# Substitutions in an antibody Fv against an AbiEii/AbiGii family toxin

The target is a bacterial nucleotidyl transferase of the AbiEii/AbiGii toxin family.

Target sequence: MTMLDGQSGVHASLARLGRRLLYEYADPIALVVCGGSALNVVGIAQRTTRDVDVLALAEETRGGVVLRTGSALPEAVVNAVARVGTDLGLRPDWLNMGPKDLVVIYGIPPGMLERLVRHQYGPSLTVFFIGRFDQVHFKVLAAADPHAQPHHMEDLNLRIKPSADELRAAVTWLLDRKTSPQFRARLKHVVNELGYEQAAADIP

Starting Fv, with heavy chain (HC) and light chain (LC) each numbered sequentially: VH: DVHLQESGPGLVKPSQSLSLTCYVTGYSFKSDDALTWIRQFPGNKLEWMGYILGDGFIRYNPSLKNRISITRDTSKNQFFLKLNSVTAEDTASYYCAATYYDDDDLFEYWGQGTTLTVSS VL: QIVLTQSPAIMSASPGEKVTLTCSASSTINSLALYWYQQKPGSSPKLWIYSASNLASGVPARFSGSGSGTSYSLTISSLEAEDGASYFCHQRYRIPLTFGGGTKLEIK

Predicted starting complex, target first:
């Protein structure tokens, strides 16, 4: 099974999807994408991923980008995704809404919609990638999970290397949620592992 | 390089079917490459008839959908147009065109066209 | 269906002049789906401009395309004798795919 490798692999797969959607006459669609594919596109990570992780559908309005929280991928899009997956040797759901519950549970970081990185893949597909600043928020959350995979800390320590300001923003956002004492302890551990001992001490 | 050539009977009687072949050389179609049939009427008006993708996906002009059939022979790299129940209004020059991407660049090549006259 | 209107149907200009051909759509099109073709007498149409503003391979730099929404144009900055042809706009945004009626550009 083919893997999505780096920025060019993600770009190529989405370009194929955009062309296919046009031929199949799906209504134009805009997507907000996060996770490993977003990190690859914005140049932070160069690791393989199996998925393009869609956080939400979106609309471009005069006032900016608006999320369509809770909306599912249209059937025509699901069919085109599966067809492109067959052609490229990917899973039928290589583009999926696996992370959509993050928005429901945690909302989005303040200002995220103004920091999205827009790419147009033909007239029928627009993709907004979550940039570095906001990815730090989601990566710190993932690293503080009780079942966290080791690669979340590896991405933070070796690839992203958040600044003090980026980490403070993420910590502030996460502490604004009503979290358990166990989560706060794990968050302190993550912050301390990144070398920010004073910031870790400041977490209640 | 890519070359396309249409071939057909030239003259067809009303109520019969026209059948055209598009011969493609110099290119092997990928799944989302398109072979399109277009016709040009006397007076130069162009009409899109339909296309077939490299994986067999087909779209027709709704005005023709009950009369048109587009098919292919993958082993010969040939494409076929059949139009049933023709009338004088189907008199036109018929073209096939291949459309594909190389990286981000779009390429499109047309055949020379073949004129079809519907007359008794 | 999306109707593409090109006016005038016939235009005359002298070598060296700047020429602008227009294409008006009956409803909004994404500019990436708007194409232009050149056709000389006795020949098939040739892709000239794709996605509103991209020159096809081999098209001289004096040609340019622009527009968005319902209004598109093809411009020749300094007309040459070889530019005499019919020019068609074409949309690939909605089925049925449609062409404009064309503008025949005649060289004086």
């Amino acid at each position: 099974m083919t893997m999505l490798d780096g920025q060019s692999g993600v770009h190529a797969s989405l370009a194929r999807l955009g062309r296919r959607l046009l031929y199949e006459y799906a209504d134009p669609i805009a997507l907000v994408v996060c996770g490993g594919s977003a990190l690859n596109v914005v140049g932070i990570a160069q690791r393989t991923t199996r998925d393009v992780d869609v956080l939400a559908l979106a609309e471009e309005t005069r006032g900016g980008v608006v999320l369509r929280t809770g909306s599912a991928l249209p059937e025509a899009v699901v069919n085109a995704v599966a067809r492109v997956g067959t052609d490229l040797g990917l899973r039928p759901d290589w583009l999926n809404m696996g992370p959509k519950d993050l928005v429901v549970i945690y909302g989005i970081p303040p200002g995220m919609l103004e920091r999205l990185v827009r790419h147009q893949y033909g007239p029928s597909l627009t993709v907004f990638f979550i940039g570095r600043f906001d990815q730090v928020h989601f990566k710190v959350l993932a690293a503080a999970d009780p079942h966290a995979q080791p690669h979340h800390m590896e991405d933070l320590n070796l690839r992203i290397k958040p600044s003090a300001d980026e980490l403070r923003a993420a910590v502030t956002w996460l502490l604004d949620r009503k979290t358990s004492p166990q989560f706060r302890a794990r968050l302190k551990h993550v912050v301390n592992e990144l070398g920010y001992e004073q910031a870790a001490a400041d977490i209640p | 390089d890519v070359h396309l050539q249409e071939s057909g009977p030239g003259l067809v009687k009303p109520s019969q079917s026209l059948s055209l072949t598009c011969y493609v050389t110099g290119y092997s179609f990928k799944s989302d490459d398109a072979l399109t049939w277009i016709r040009q009427f006397p007076g130069n008006k162009l009409e899109w008839m339909g296309y077939i993708l490299g994986d067999g996906f087909i779209r027709y002009n709704p005005s023709l959908k009950n009369r048109i059939s587009i098919t292919r022979d993958t082993s010969k790299n040939q494409f076929f147009l059949k139009l049933n129940s023709v009338t004088a209004e189907d008199t036109a020059s018929y073209y096939c065109a291949a459309t594909y991407y190389d990286d981000d660049d779009l390429f499109e090549y047309w055949g020379q066209g073949t004129t079809l006259t519907v007359s008794s | 269906q999306i109707v593409l209107t090109q006016s005038p149907a016939i235009m005359s200009a002298s070598p060296g002049e700047k020429v602008t051909l227009t294409c008006s759509a009956s409803s909004t099109i994404n500019s990436l789906a708007l194409y232009w073709y050149q056709q000389k007498p006795g020949s098939s149409p040739k892709l000239w401009i794709y996605s509103a503003s991209n020159l096809a391979s081999g098209v001289p730099a004096r040609f340019s395309g622009s527009g968005s929404g319902t209004s598109y144009s093809l411009t020749i900055s300094s007309l040459e004798a070889e530019d005499g042809a019919s020019y068609f706009c074409h949309q690939r945004y909605r089925i049925p795919l449609t062409f404009g009626g064309g503008t025949k550009l005649e060289i004086k």

Nothing here has been measured at the bench: the structures and all changes in binding are computed predictions.

## Round 1: LC Y93W

With LC Y93W, in CDR-L3, predicted affinity increases over the starting design. Tyrosine lies against target Pro28 and Pro123, and tryptophan keeps both partners. Prolines stack well on aromatic faces, and the broader indole probably covers them more fully. This variant becomes the current lead.

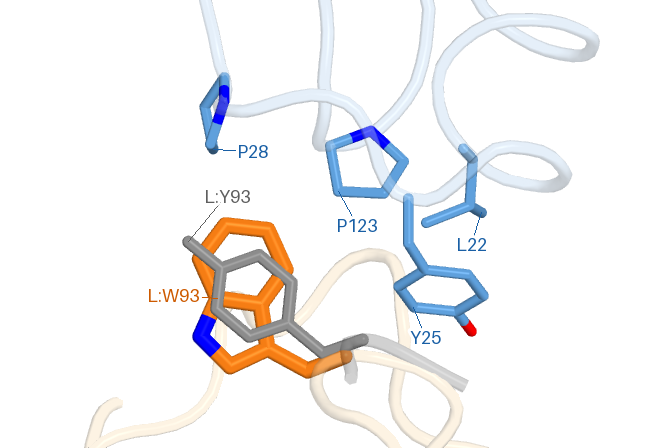
LC Y93W, with the old side chain in gray, the new one in orange, and target Leu22, Tyr25, Pro28 and Pro123 in blue. Dashes in these pictures mark polar contacts in a single prediction; a bond that most other predictions lack is treated as absent in the text.

## Round 2: HC A34F

HC A34F, in CDR-H1, comes out far behind the current lead in the prediction. Alanine rests its methyl on target Tyr23, whereas the phenylalanine variant cannot be placed reliably on the target. The rigid ring may not fit the space.

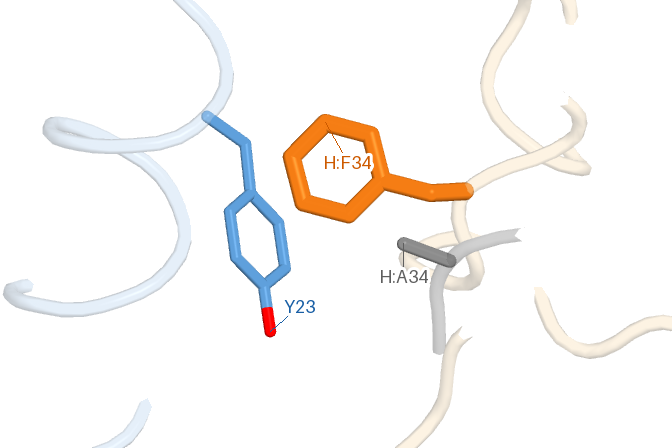
HC A34F beside target Tyr23.

## Round 3: HC A34L

Leucine at the same position leaves predicted affinity about unchanged. It still meets target Tyr23, but HC Tyr51 stops packing against that ring, so one contact may simply replace another. Alanine stays.

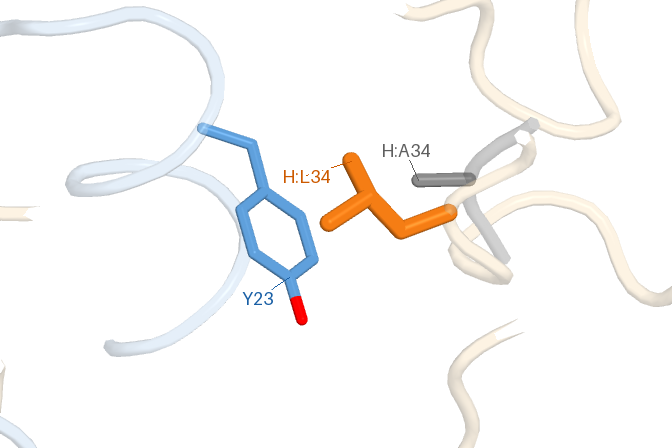
HC A34L with target Tyr23.

## Round 4: HC Y51F

In CDR-H2, HC Y51F runs level with the current lead in silico. Tyrosine packs against target Tyr23 and hydrogen-bonds to its backbone. Phenylalanine loses the bond, keeps the packing and reaches target Tyr25, while HC Leu53 slips off target Arg20. The hydroxyl looks dispensable, but the substitution is not kept.

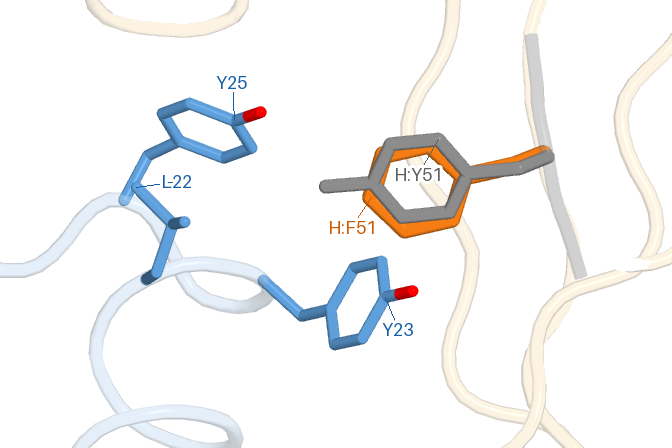
HC Y51F among target Leu22, Tyr23 and Tyr25.

## Round 5: LC W93T

Predicted affinity decreases sharply with LC W93T. The indole spanning target Pro28 and Pro123 is gone, and no trustworthy binding mode emerges. Taken with round 1, this suggests that the prolines need a broad ring, which threonine cannot supply.

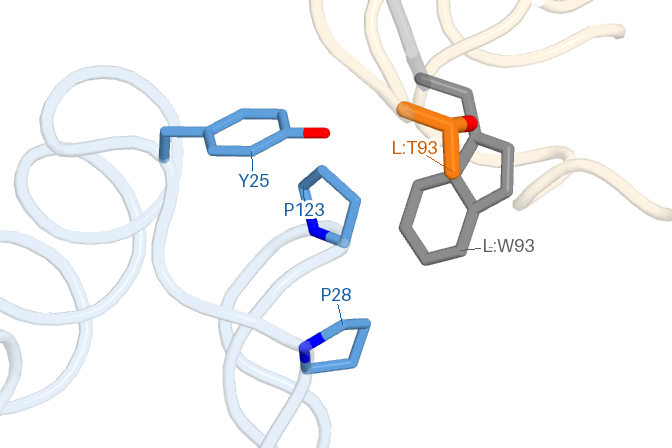
LC W93T near target Tyr25, Pro28 and Pro123.

## Round 6: HC Y51I

HC Y51I badly underperforms the current lead in silico. Isoleucine still touches target Tyr23 without bonding to its backbone, and HC Arg59 gains contact with target Tyr25. Since phenylalanine gives up the same hydrogen bond at no net cost, the missing aromatic ring is the likelier cause.

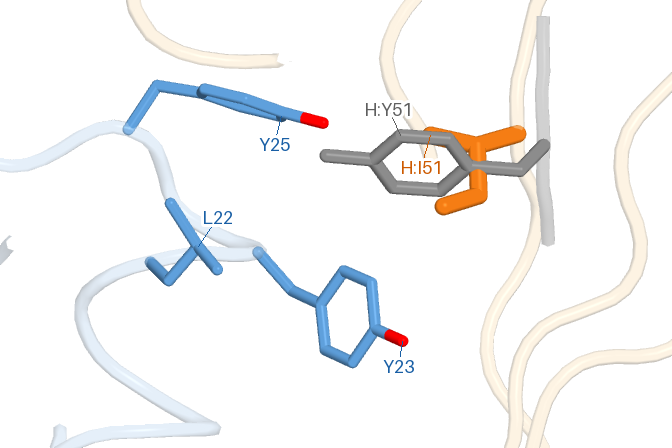
HC Y51I with target Leu22, Tyr23 and Tyr25.

## Round 7: HC L53M

The prediction puts HC L53M, also in CDR-H2, far behind. Leucine and methionine both lie against target Arg20 and Tyr23, so the contacts do not explain the drop. Leucine stays.

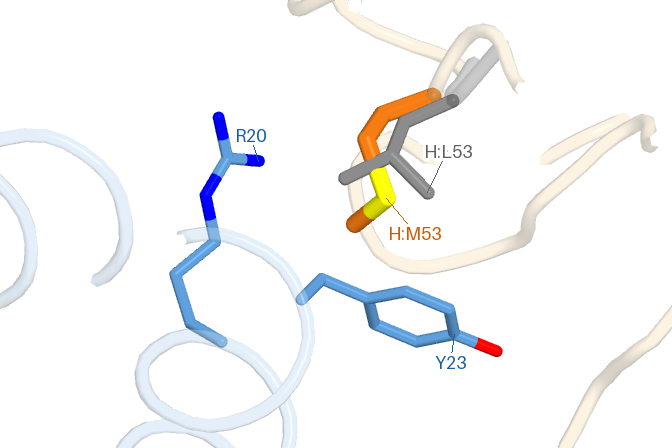
HC L53M beside target Arg20 and Tyr23.

## Round 8: LC L97Y

With LC L97Y in CDR-L3, predicted affinity decreases steeply. Leucine sits against target Tyr25, while tyrosine leaves it and only grazes target Leu22 and Tyr23. The longer, more polar side chain apparently cannot settle where leucine does.

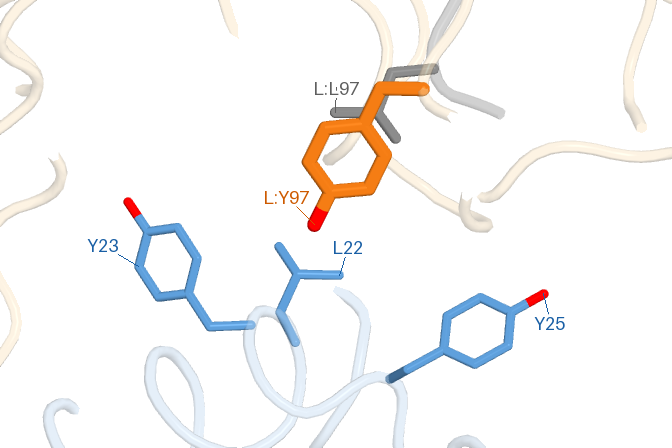
LC L97Y near target Leu22, Tyr23 and Tyr25.

## Round 9: LC R94I

LC R94I, in the same loop, roughly ties with the current lead in the prediction. The arginine forms a salt bridge with target Asp27 in the starting design, but in the current lead it merely brushes target Tyr25, as does isoleucine. There seems little to lose or gain, and arginine remains.

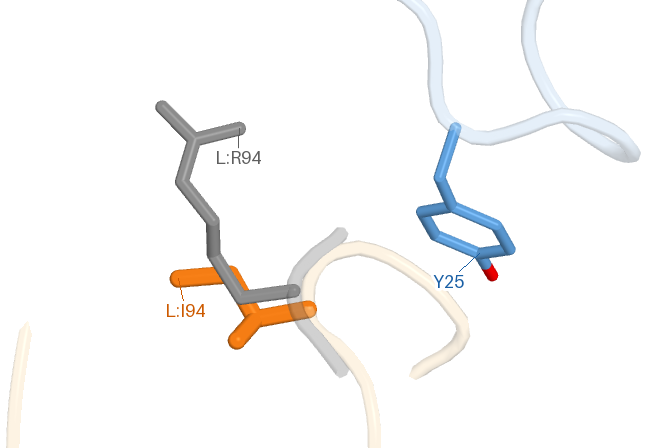
LC R94I with target Tyr25.

## Round 10: LC A33W

In CDR-L1, LC A33W underperforms in silico by a wide margin. Alanine fits against target Pro123, and with tryptophan the complex has no dependable arrangement. An indole in place of a methyl probably crowds this close approach.

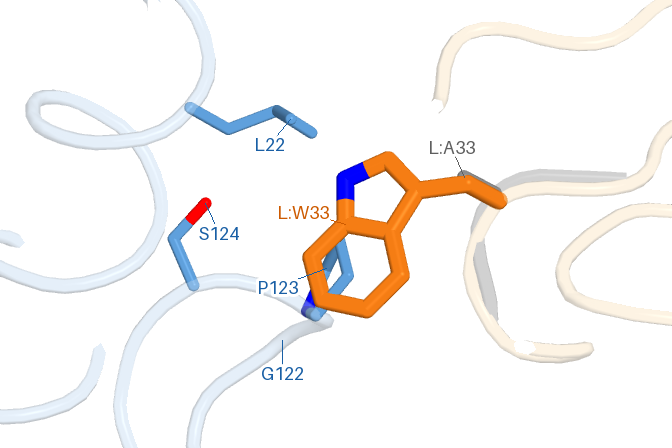
LC A33W laid onto the earlier design's pose, with target Leu22, Gly122, Pro123 and Ser124.

## Round 11: LC L32F

Next door, LC L32F comes out far behind in the prediction. Leucine lies across target Gln120, Gly122 and Pro123, but the variant's placement is too uncertain to read contacts from. Both side chains are hydrophobic, so size or shape is the probable difficulty.

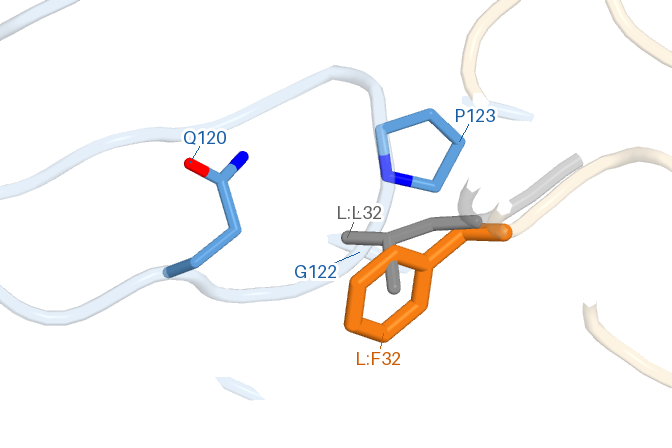
LC L32F beside target Gln120, Gly122 and Pro123.

## Round 12: HC S31E

Predicted affinity decreases with HC S31E in CDR-H1. Serine hydrogen-bonds to target Asp87. Glutamate gains a salt bridge with target Arg16 but presses against that aspartate. HC Asp55 also ends up near target Asp87, and HC Leu53 loses target Arg20. Repulsion among the acids, along with the lost packing, plausibly outweighs the new bridge.

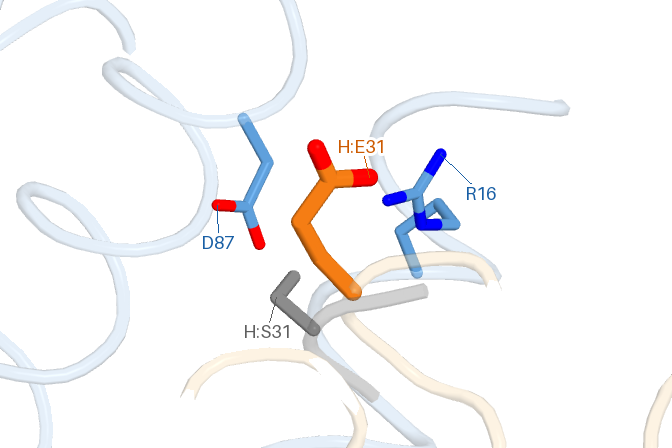
HC S31E with target Arg16 and Asp87.

## Round 13: LC I95L

LC I95L, in CDR-L3, makes no appreciable difference in silico. Either isomer packs against target Tyr25, which suggests that the branch point matters little here. The current lead keeps isoleucine.

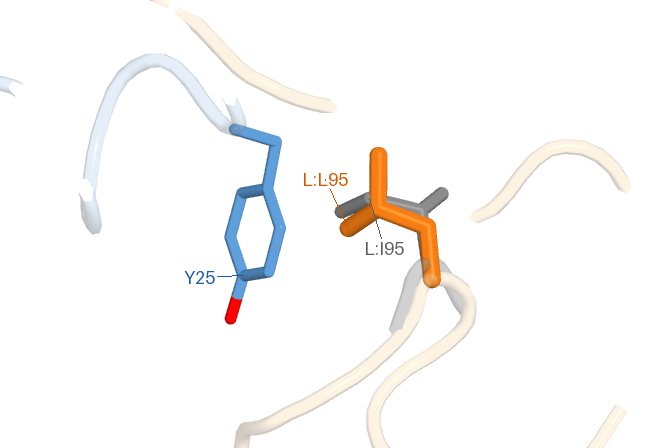
LC I95L beside target Tyr25.

## Round 14: HC D32Y

HC D32Y, in CDR-H1, brings a large decrease in predicted affinity. Aspartate both packs against target Arg16 and forms a salt bridge with it, while tyrosine yields no convincing complex. Losing the charge pair is a likely reason, though the added bulk may contribute.

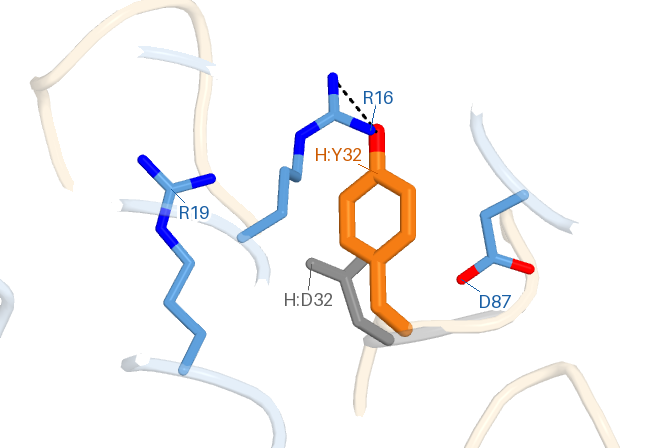
HC D32Y near target Arg16, Arg19 and Asp87.

## Round 15: LC R92G

Back in CDR-L3, LC R92G comes out about even in the prediction and is not adopted. Arginine hydrogen-bonds to target Tyr25 through its own backbone. Glycine loses that bond and only skims target Leu22. The long side chain seems to add little, and removing it may offset the lost bond.

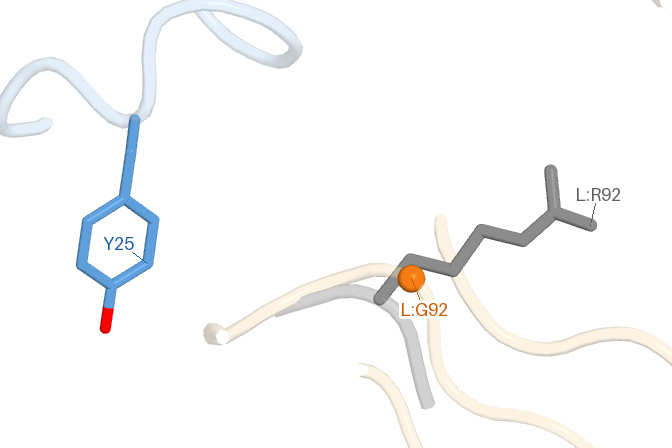
LC R92G with target Tyr25.

## Round 16: LC R92V

LC R92V outperforms the current lead in silico and is kept. Valine makes the same backbone hydrogen bond to target Tyr25 as arginine, so the contacts alone do not account for the gain. A compact, beta-branched residue might steady the loop better than either long arginine or flexible glycine.

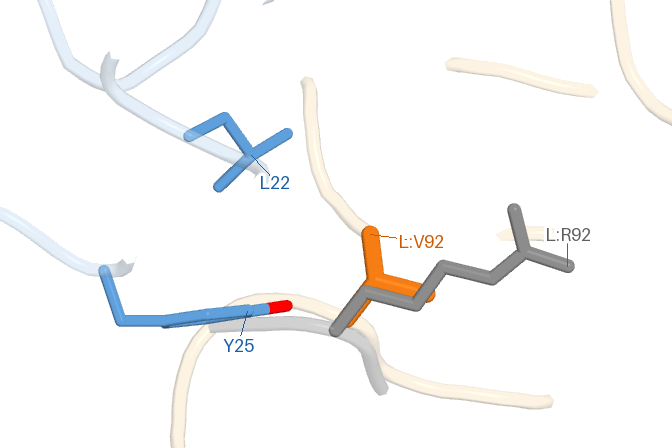
LC R92V beside target Leu22 and Tyr25.

## The design with LC Y93W and LC R92V

The best design overall carries just these two substitutions. It comes out far ahead of the start in the prediction, with moderate confidence in the modelled interface.

Final sequence: VH: DVHLQESGPGLVKPSQSLSLTCYVTGYSFKSDDALTWIRQFPGNKLEWMGYILGDGFIRYNPSLKNRISITRDTSKNQFFLKLNSVTAEDTASYYCAATYYDDDDLFEYWGQGTTLTVSS VL: QIVLTQSPAIMSASPGEKVTLTCSASSTINSLALYWYQQKPGSSPKLWIYSASNLASGVPARFSGSGSGTSYSLTISSLEAEDGASYFCHQVWRIPLTFGGGTKLEIK

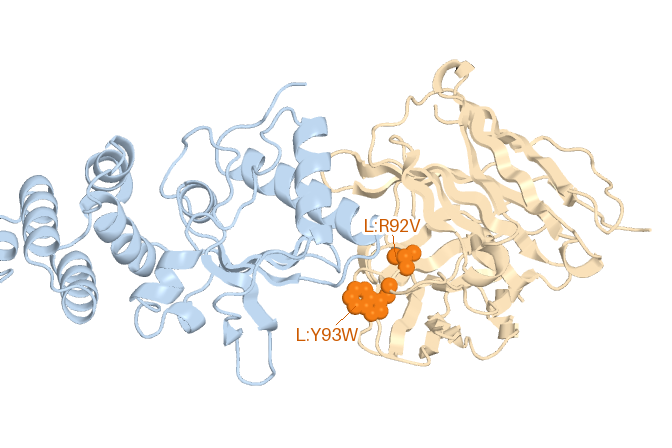
The whole final complex, with the target in pale blue, the binder in pale orange, and the side chains from LC R92V and LC Y93W as orange spheres.

## What this target wants from a binder

On the light chain, the predictions favor a broad aromatic at LC 93 against target Pro28 and Pro123, and valine at LC 92 with its backbone bonded to target Tyr25. They also favor aliphatic packing: LC Leu32 and Ala33 around target Pro123, and LC Leu97 with isoleucine or leucine at LC 95 against target Tyr25. LC 94 tolerates losing its charge.

On the heavy chain, they favor surrounding target Tyr23 with an aromatic ring at HC 51, leucine at HC 53, and alanine or leucine at HC 34. The charged patch is best met by HC Asp32, which pairs with target Arg16 and Arg19 in the final model, and by small, neutral HC Ser31 beside target Asp87. HC Asp55 also pairs with target Arg20, HC Phe57 and Arg59 engage target Glu24, and HC Tyr101 lies on target Arg19, though no round tests these positions.

The predictions argue against aromatics at HC 32, HC 34, LC 32, LC 33 and LC 97, against removing the rings at HC 51 and LC 93, against methionine at HC 53, and against another acid beside target Asp87.